# Side-chain swaps in a minibinder for a type 11 methyltransferase

The target is methyltransferase type 11 from Alphaproteobacteria, possibly a single domain of it.

Target sequence: MATSPPTIFAPKRRNAVRQRMAALQGRPDAARYIADDMADDVLDRLSFLRHEPREALVVGDWTGTVPGGLRATGAQVEERDPALGTALLDEEAPYPGDDKFDFIASLGTLDTVNDLPGALVHLRRALADGGLMIASFPGAGSLPALRAIMFEADGERPSPRIHPQVDVRAGGQLLQRCGFADPVIDSHHIDVRFGSFERMIGDLREQGLTSCLARPGAPLGRTALARAQSAFDARRDADGKVTERFEILTLSGWAKPLRPPKF

Starting binder: MSKYYYVVIYSEEEGWWYLVVLEEDEDGELENIDSFEIDDEEVEELKDVDKALEFLKEFGEDLSDIKLISEEEYEKFIN

The predicted pose of the binder on its target:
């Protein structure tokens, strides 16, 4: 039970949702385009910045793409995840090692921690001087179609169904307060076209993007589902598809040394 | 191999029946990962695992290996 400010997310449910994603990813056709996009983007950003990690920590990249890319250049890479595998990480507790990593990537998990500033402080402590952090996760501009559909489906008993999400406008000041230098916050979009509401929701489950709120909305039944399907159908374009948008927010910052005056 | 279970239970607070999907963690504890409202006439049907899987697919849930547990087993989890 929370003993101070209200808890936004339920950590056990958060982990269970992520573990279900891993189980669903055993299917060859499971959706993975959010994770693939974030992982590819991290490697592209490293190339653009000409940062060559030697001692890296990668959190949440279950695709293996970022660790694989880093190891191919000779880096030592630790992989952690809040819910998957054997090397678990509680992002709201101290990371493995202080002043250790010249690069930390965190993919797809920081948007569902309860104490994001605390998590970022722990991450910062793990960075060595000159180290870089890149974190990516879905942002507040995600899922406008689903939001509209669920608003209509709830009818006379609206309930909370969508996570509160990090707003890009607040990220820079947050990073500075957490000890990061030269913070950069940006975003990009992934547009996906769906032929059915069921496929839209299935993609969310397959990618671990469903609710882990501590106080979830009322469960759907077939009656509410029929309303959601009607709301979905009303949004079909000329090709018979509904376009959904994911906003991917990326935060980055550097560990500048805390130095006395030079001679 | 299955880490997933479901239970069909009645909620006295809401006055309705629910299908609750549960995940077993490495410590053997069950966590509720989805809940669905079901109609009275669906209750006995959804105690058949194949029918429950069809029901779940309607909501975009495509777990291929799920087992029914009793309400008594579920009550031990929440108590």
């Amino acid at each position: 039970m929370a003993t101070s400010p209200p808890t936004i997310f339920a950590p056990k449910r958060r982990n269970a949702v992520r573990q279900r994603m891993a189980a669903l990813q055993g299917r060859p056709d499971a959706a993975r385009y959010i994770a693939d996009d974030m992982a590819d983007d991290v490697l592209d950003r490293l190339s653009f910045l000409r940062h060559e990690p030697r001692e890296a920590l990668v959190v949440g990249d279950w695709t293996g793409t970022v660790p694989g890319g880093l190891r191919a250049t000779g880096a030592q890479v630790e992989e952690r995840d809040p819910a998957l595998g054997t090397a678990l990480l509680d992002e709201e507790a101290p990371y493995p090692g202080d002043d250790k990593f010249d690069f930390i990537a965190s993919l797809g998990t920081l948007d569902t921690v309860n104490d994001l500033p605390g998590a970022l402080v722990h991450l910062r402590r793990a960075l060595a001087d000159g180290g870089l952090m890149i974190a990516s996760f879905p942002g507040a501009g995600s899922l406008p179609a689903l939001r509209a559909i669920m608003f209509e489906a709830d009818g006379e008993r609206p309930s909370p169904r969508i996570h509160p999400q990090v707003d890009v406008r607040a990220g820079g000041q947050l990073l500075q307060r957490c000890g990061f230098a030269d913070p950069v916050i940006d975003s990009h979009h992934i547009d996906v076209r769906f032929g059915s509401f069921e496929r839209m929701i299935g993609d969310l489950r397959e990618q671990g993007l469903t609710s882990c709120l501590a106080r979830p909305g009322a469960p759907l039944g077939r009656t509410a589902l029929a309303r959601a399907q009607s709301a979905f159908d009303a949004r079909r374009d000329a090709d018979g598809k509904v376009t959904e948008r994911f906003e991917i927010l990326t935060l980055s910052g550097w560990a500048k040394p805390l130095r006395p005056p030079k001679f | 191999m299955s880490k997933y279970y479901y239970v069909v239970i009645y909620s006295e607070e809401e006055g309705w029946w629910y299908l609750v999907v549960l995940e077993e963690d490495e410590d053997g504890e069950l966590e509720n990962i989805d809940s669905f409202e079901i109609d009275d006439e669906e209750v006995e049907e959804l105690k058949d695992v194949d029918k429950a899987l069809e029901f779940l697919k309607e909501f975009g849930e495509d777990l291929s290996d799920i087992k029914l547990i009793s309400e008594e087993e579920y009550e031990k989890f929440i108590n």

Every structure and outcome here is a computed prediction, not a laboratory measurement.

## 1. Binder positions 37 and 57

The first candidate swaps Glu37 to Asp and Lys57 to Ile. Glu37, on the third strand, hydrogen-bonds backbone to backbone with target Leu220, while helical Lys57 grazes target Glu198.

Introducing the pair sharply decreases predicted affinity, and no reliable pose emerges. Asp may destabilize the strand, which it suits less well than Glu.

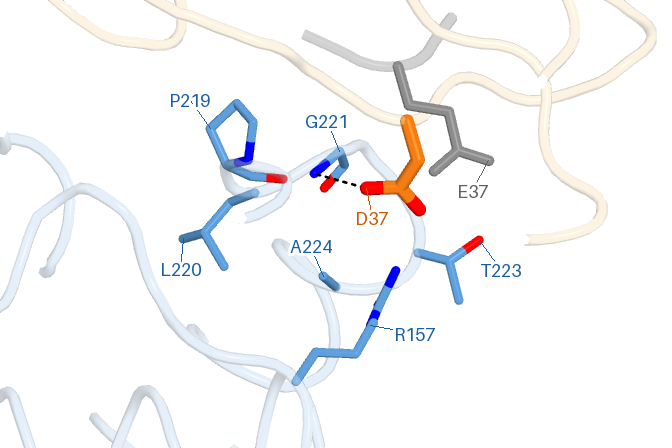
Binder Glu37 to Asp near target Leu220 and Arg157, overlaid on the parent's pose, with the old side chain gray, the new one orange and target residues blue. In every panel, a dashed line is a polar contact in that particular model; a bond that most other predictions lack is treated as absent in the text.

## 2. Binder positions 55, 56 and 58

In the second helix, Phe55 goes to Tyr, Leu56 to Ala and Glu58 to Leu. Phe55 rests against target Arg222, Glu58 forms a salt bridge with it, and Leu56 has no lasting target contact.

Predicted binding worsens greatly, and the binder's placement becomes uncertain. Removing a charge partner of Arg222 is one plausible cause.

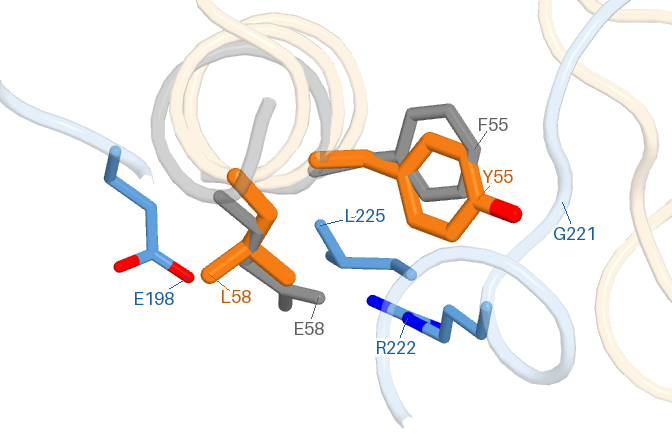
Binder Glu58 to Leu and Phe55 to Tyr near target Arg222 and Leu225, overlaid on the parent's pose.

## 3. Binder positions 33, 55 and 63

The swaps are Ile33 to Met, Phe55 to Glu and Leu63 to His. Strand residue Ile33 lies against target Ala16 and Arg20, Phe55 against Arg222, and loop residue Leu63 against Arg20 and Leu24.

Predicted binding is diminished. The binder docks differently, with Met33 brushing target Arg215 and the other two disengaged. The original nonpolar side chains probably help fix the pose.

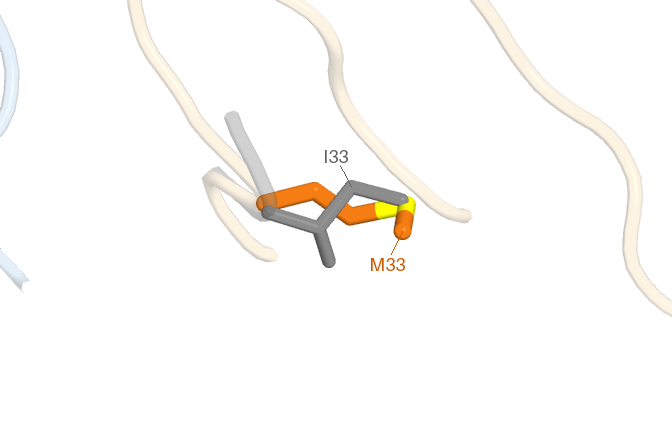
Binder Ile33 to Met, with the old binder overlaid on the candidate's pose and no target residue near enough to draw.

## 4. Binder positions 34, 36 and 55

This candidate takes Asp34 to Asn, Phe36 to Met and Phe55 to Ile. On the third strand, Asp34 pairs with target Arg20 and Arg205, and Phe36 skims Arg205, Pro219 and Leu220. Phe55 meets target Arg222.

Introducing these swaps greatly lowers predicted affinity, leaving no dependable pose. Neutral Asn cannot form salt bridges, which may account for part of the loss.

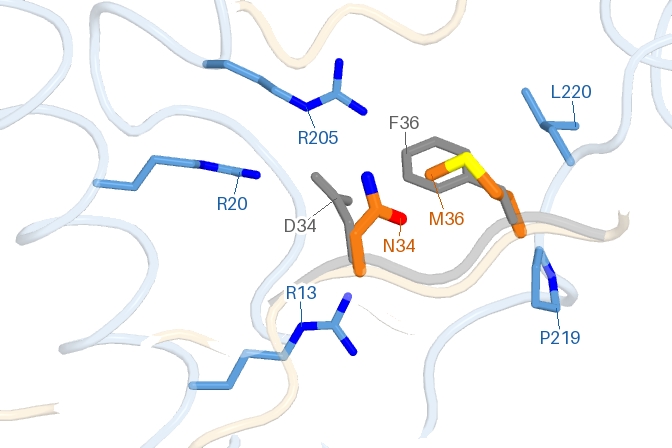
Binder Asp34 to Asn and Phe36 to Met near target Arg20, Arg205 and Pro219, overlaid on the parent's pose.

## 5. Binder positions 20, 23 and 50

Here Val20 goes to Ala, Glu23 to Phe and Asp50 to Glu. Only Glu23, on the second strand, steadily touches the target, at Ala16 and Gln19.

Predicted binding improves greatly, and this candidate becomes the parent sequence. Phe23 keeps those contacts and adds target Arg20, while binder Glu26 gains a backbone hydrogen bond to Gln19. Binder Tyr4 and Phe59 lose hydrogen bonds to the target. An aromatic ring plausibly covers this helix face better than a carboxylate, although the other swaps may contribute.

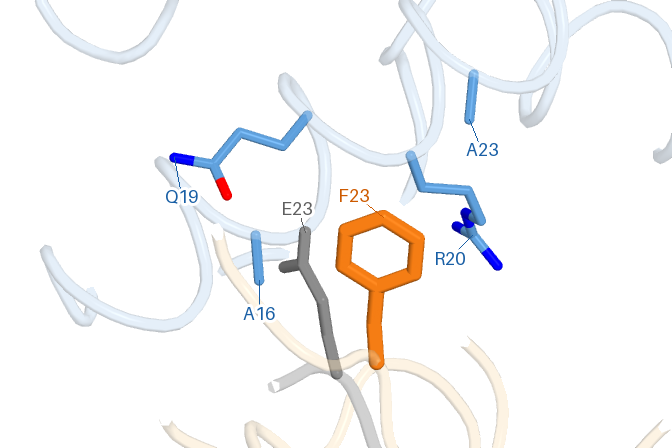
Binder Glu23 to Phe beside target Ala16, Gln19 and Arg20.

## 6. Binder positions 26, 60 and 61

The loop swaps are Glu26 to Tyr, Gly60 to Phe and Glu61 to Lys. Glu26 and Gly60 make backbone hydrogen bonds to target Gln19 and Arg205, respectively. Glu61 pairs with target Arg20 and Arg205.

Predicted binding is severely diminished, with no trustworthy pose. Lys would face like charges, and Phe may not fit where Gly does.

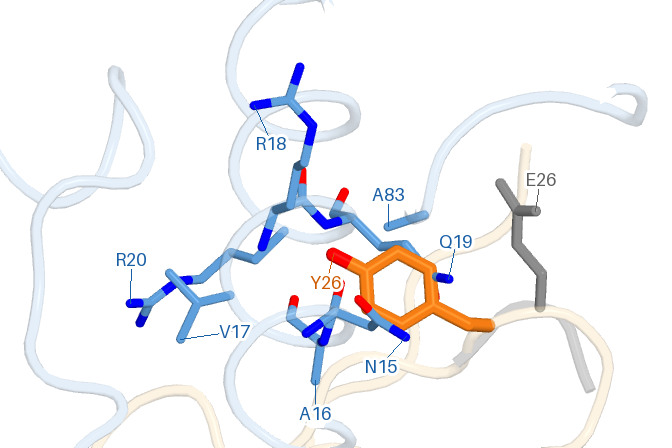
Binder Glu26 to Tyr near target Gln19 and Arg20, overlaid on the parent's pose.

## 7. Binder positions 16, 23 and 61

This candidate swaps Trp16 to Phe, Phe23 to Glu and Glu61 to Val. Trp16, on the second strand, touches target Arg157 and Ala218. Phe23 covers target Ala16, Gln19 and Arg20, and Glu61 bridges Arg20 and Arg205.

Introducing the set sharply decreases predicted affinity. Phe16 shifts to target Pro219, Glu23 retains only Ala16, and Val61 touches Arg205 without a salt bridge. Reduced packing and lost charge pairing probably both matter.

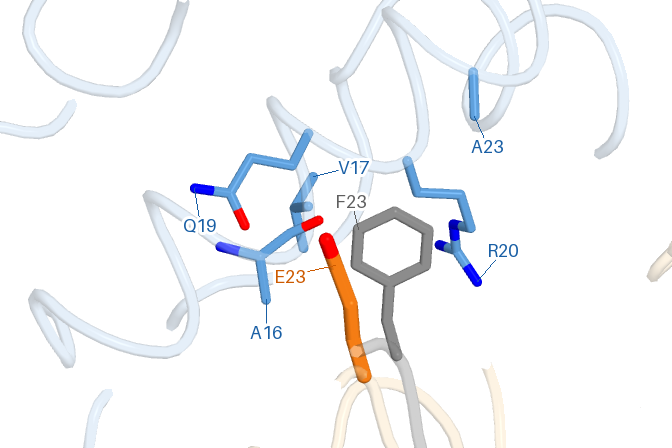
Binder Phe23 to Glu beside target Ala16, Gln19 and Arg20.

## 8. Binder positions 31, 37 and 58

The swaps are Glu31 to Trp, Glu37 to Gln and Glu58 to Asn. Strand residue Glu31 lies against target Lys12, Arg13 and Ala16. Glu37 now pairs with target Arg157 as well as bonding to Leu220, and Glu58 pairs with Arg222.

Predicted binding worsens considerably. Trp31 loses Arg13, Gln37 keeps only the backbone bond, and Asn58 merely grazes Arg222 and its neighbors. Stripping acids from a binder facing so many arginines is the likely cost.

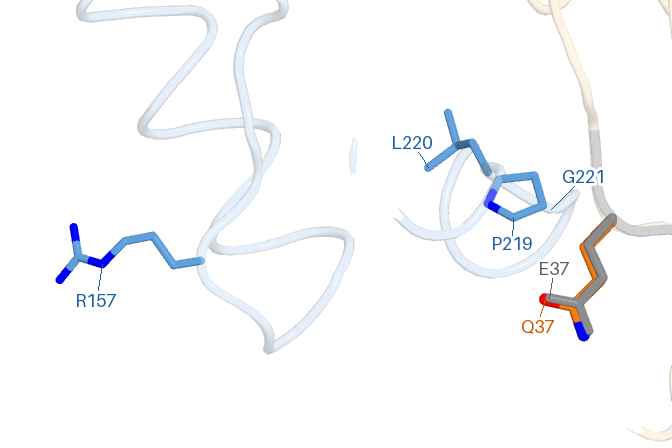
Binder Glu37 to Gln beside target Arg157 and Leu220.

## 9. Binder positions 37 and 60

Glu37 goes to Met and Gly60 to Tyr. Glu37 engages target Arg157 and Leu220, while Gly60's backbone bonds to target Arg205.

Predicted binding is greatly diminished, and no convincing pose is found. Met removes a charge, and a ring at 60 may again crowd the loop, but neither swap is tested alone.

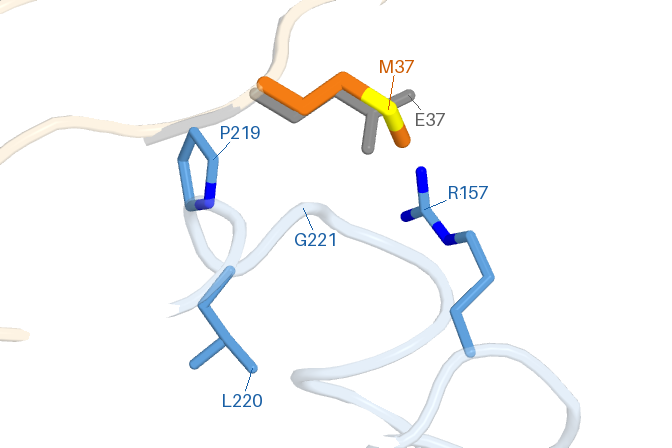
Binder Glu37 to Met near target Arg157 and Leu220, overlaid on the parent's pose.

## 10. Binder positions 23, 55 and 59

This candidate takes Phe23 to Leu, Phe55 to Tyr and Phe59 to His. Phe23 covers target Ala16, Gln19 and Arg20, and Phe55 meets Arg222. Phe59, in the second helix, nestles against target Leu220, Gly221, Arg222 and Leu225.

Introducing these swaps sharply reduces predicted affinity. The binder adopts another pose, in which Leu23 and Tyr55 lack steady contacts and His59 brushes target Lys12. The phenyl rings seem, collectively, to anchor the parent's orientation.

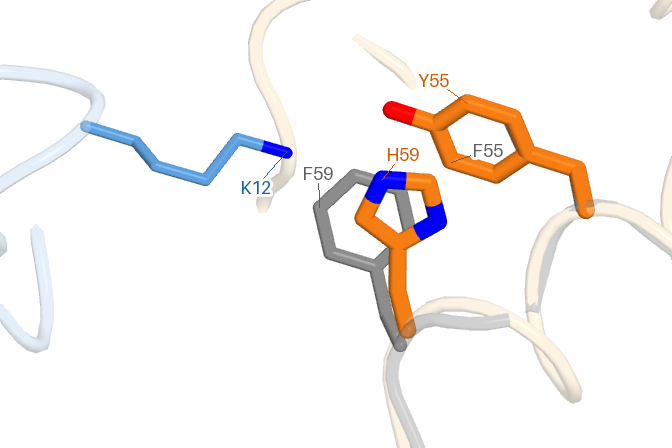
Binder Phe59 to His and Phe55 to Tyr with target Lys12, the old binder overlaid on the candidate's pose.

## 11. Binder positions 4 and 68

The swaps are Tyr4 to Phe and Leu68 to Tyr. Tyr4, on the first strand, rests on target Arg20, while loop residue Leu68 makes no consistent target contact.

Predicted binding improves, and this candidate becomes the parent sequence. Phe4 touches target Arg20 and Ala23, and Tyr68 stays uninvolved. Binder Phe59 regains its backbone bond to Arg205, and Asp62 pairs with target Arg199, though near the like charge of Glu206. Binder Phe23 lets go of Arg20, and Glu26 of Gln19. With Tyr4's hydrogen bond already gone, shedding its hydroxyl may favor nonpolar packing, but Tyr68 could act indirectly.

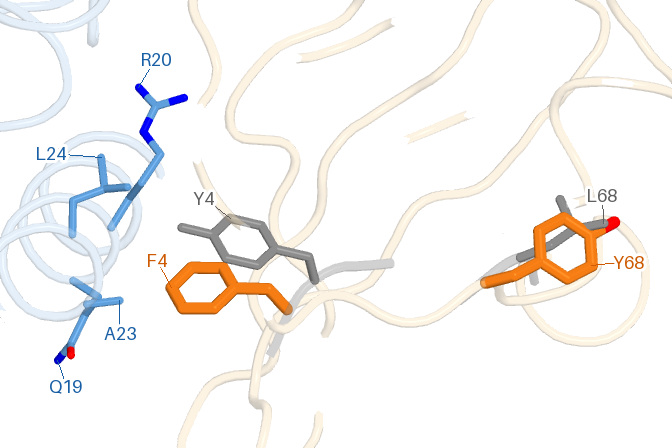
Binder Tyr4 to Phe and Leu68 to Tyr, with target Arg20, Ala23 and Leu24.

## 12. Binder positions 32 and 59

Asn32 goes to Lys and Phe59 to Arg. Strand residue Asn32 makes a backbone hydrogen bond to target Arg13, and Phe59 fills the patch between target Leu220 and Leu225.

Predicted binding is strongly diminished. Lys32 only grazes Arg13. Arg59 keeps Leu225 and the backbone bond to Arg205 but sits close to target Arg222, which binder Phe55 and Glu58 release. Charge repulsion and lost packing are likely causes.

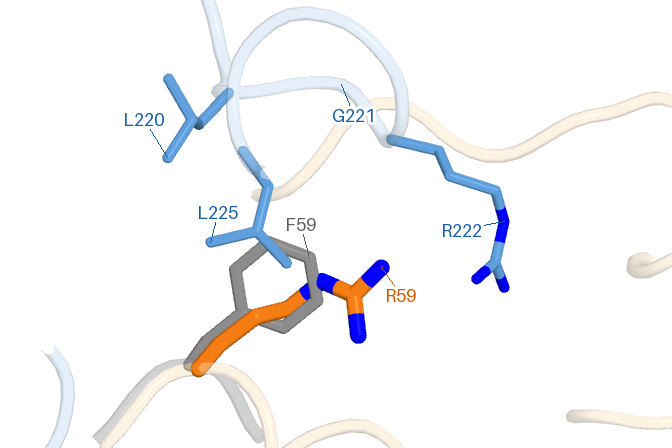
Binder Phe59 to Arg beside target Leu220, Arg222 and Leu225.

## 13. Binder positions 4, 31 and 39

This candidate swaps Phe4 to Ser, Glu31 to Phe and Asp39 to Ala. Phe4 touches target Arg20 and Ala23, Glu31 touches Lys12, Arg13 and Ala16, and loop residue Asp39 skims Arg222.

Introducing the set greatly decreases predicted affinity. Ser4 and Ala39 make no steady contact, and Phe31, like Trp before it, loses target Arg13. Ser is probably too small to replace the ring, and an acid may better suit the basic patch facing 31.

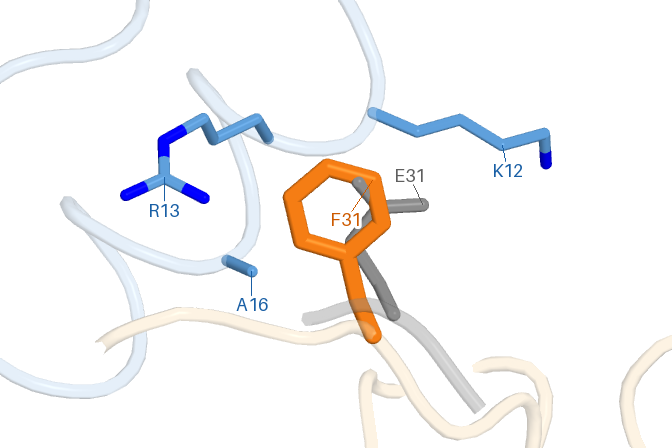
Binder Glu31 to Phe beside target Lys12, Arg13 and Ala16.

## 14. Binder positions 23, 59 and 62

The swaps are Phe23 to Glu, Phe59 to Tyr and Asp62 to Glu. Phe23 meets target Ala16 and Gln19, Phe59 occupies the Leu220 patch, and loop residue Asp62 pairs with Arg199.

Predicted binding worsens greatly. Glu23 keeps the same neighbors, so contacts reveal little there. Tyr59 loses target Gly221 and Arg222, and Glu62 exchanges its salt bridge for packing on target Arg27. The patch facing 59 may accommodate a hydroxyl poorly.

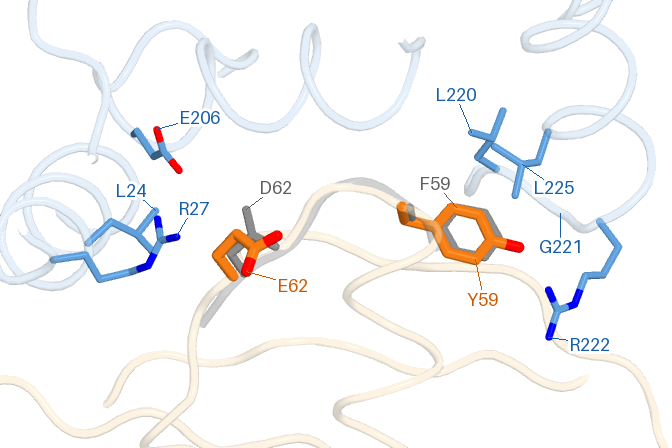
Binder Phe59 to Tyr and Asp62 to Glu, with target Arg27, Leu220, Arg222 and Leu225.

## 15. Binder positions 58 and 61

Glu58 goes to Leu and Glu61 to Trp. Glu58 pairs with target Arg222, and Glu61 with Arg20 and Arg205.

Predicted binding is sharply diminished. Leu58 hardly reaches the target, and Trp61 lies against Arg20 and Arg205 without balancing their charge. Binder Asp34 also loses its bridge to Arg20, and Asp62 its bridge to Arg199. Nonpolar bulk appears to be a poor substitute for these acids.

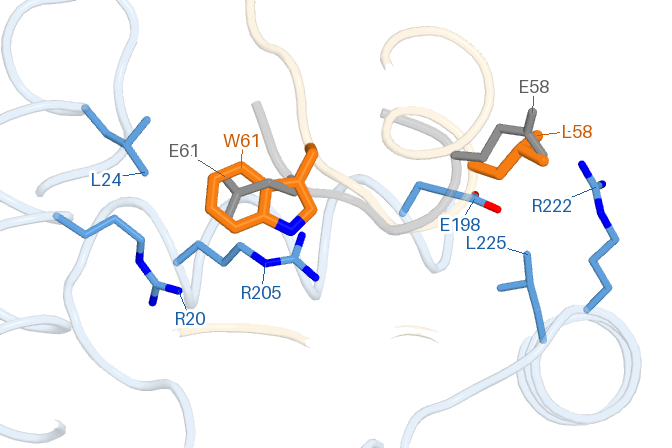
Binder Glu61 to Trp and Glu58 to Leu, with target Arg20, Arg205 and Arg222.

## What the predictions favor

The best design is candidate 11, carrying Tyr4 to Phe, Val20 to Ala, Glu23 to Phe, Asp50 to Glu and Leu68 to Tyr. Its interface is modelled with confidence, and its predicted binding far exceeds the starting binder's.

Final binder: MSKFYYVVIYSEEEGWWYLAVLFEDEDGELENIDSFEIDDEEVEELKDVEKALEFLKEFGEDLSDIKYISEEEYEKFIN

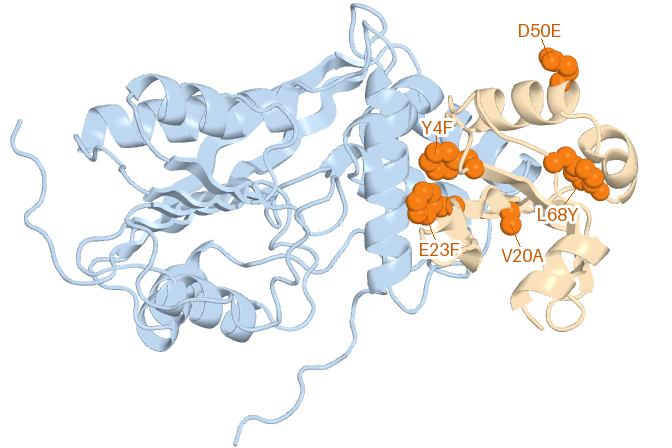
The final complex, with the target pale blue, the binder pale orange and side chains that differ from the start as orange spheres.

Because swaps always come in groups, preferences at single positions are inferences. The predictions favor acids facing the target's arginines: binder Asp34 and Glu61 for Arg20 and Arg205, Glu42 and Glu58 for Arg222, and Asp62 for Arg199. Binder Glu29 and Glu31 face target Lys12 and Arg13.

They also favor nonpolar packing at two sites. Binder Phe4, Phe23, Ile33 and Leu63 cover the target helix from Ala16 to Leu24, while Phe55 and Phe59 sit against the stretch from Leu220 to Leu225. Backbone hydrogen bonds from binder Glu37 to target Leu220, and from Phe59 and Gly60 to Arg205, complete the fit.

The changes to avoid are neutralizing interface acids, placing positive charge near the target's arginines, putting bulk at Gly60, and making the contacting phenylalanines smaller or more polar.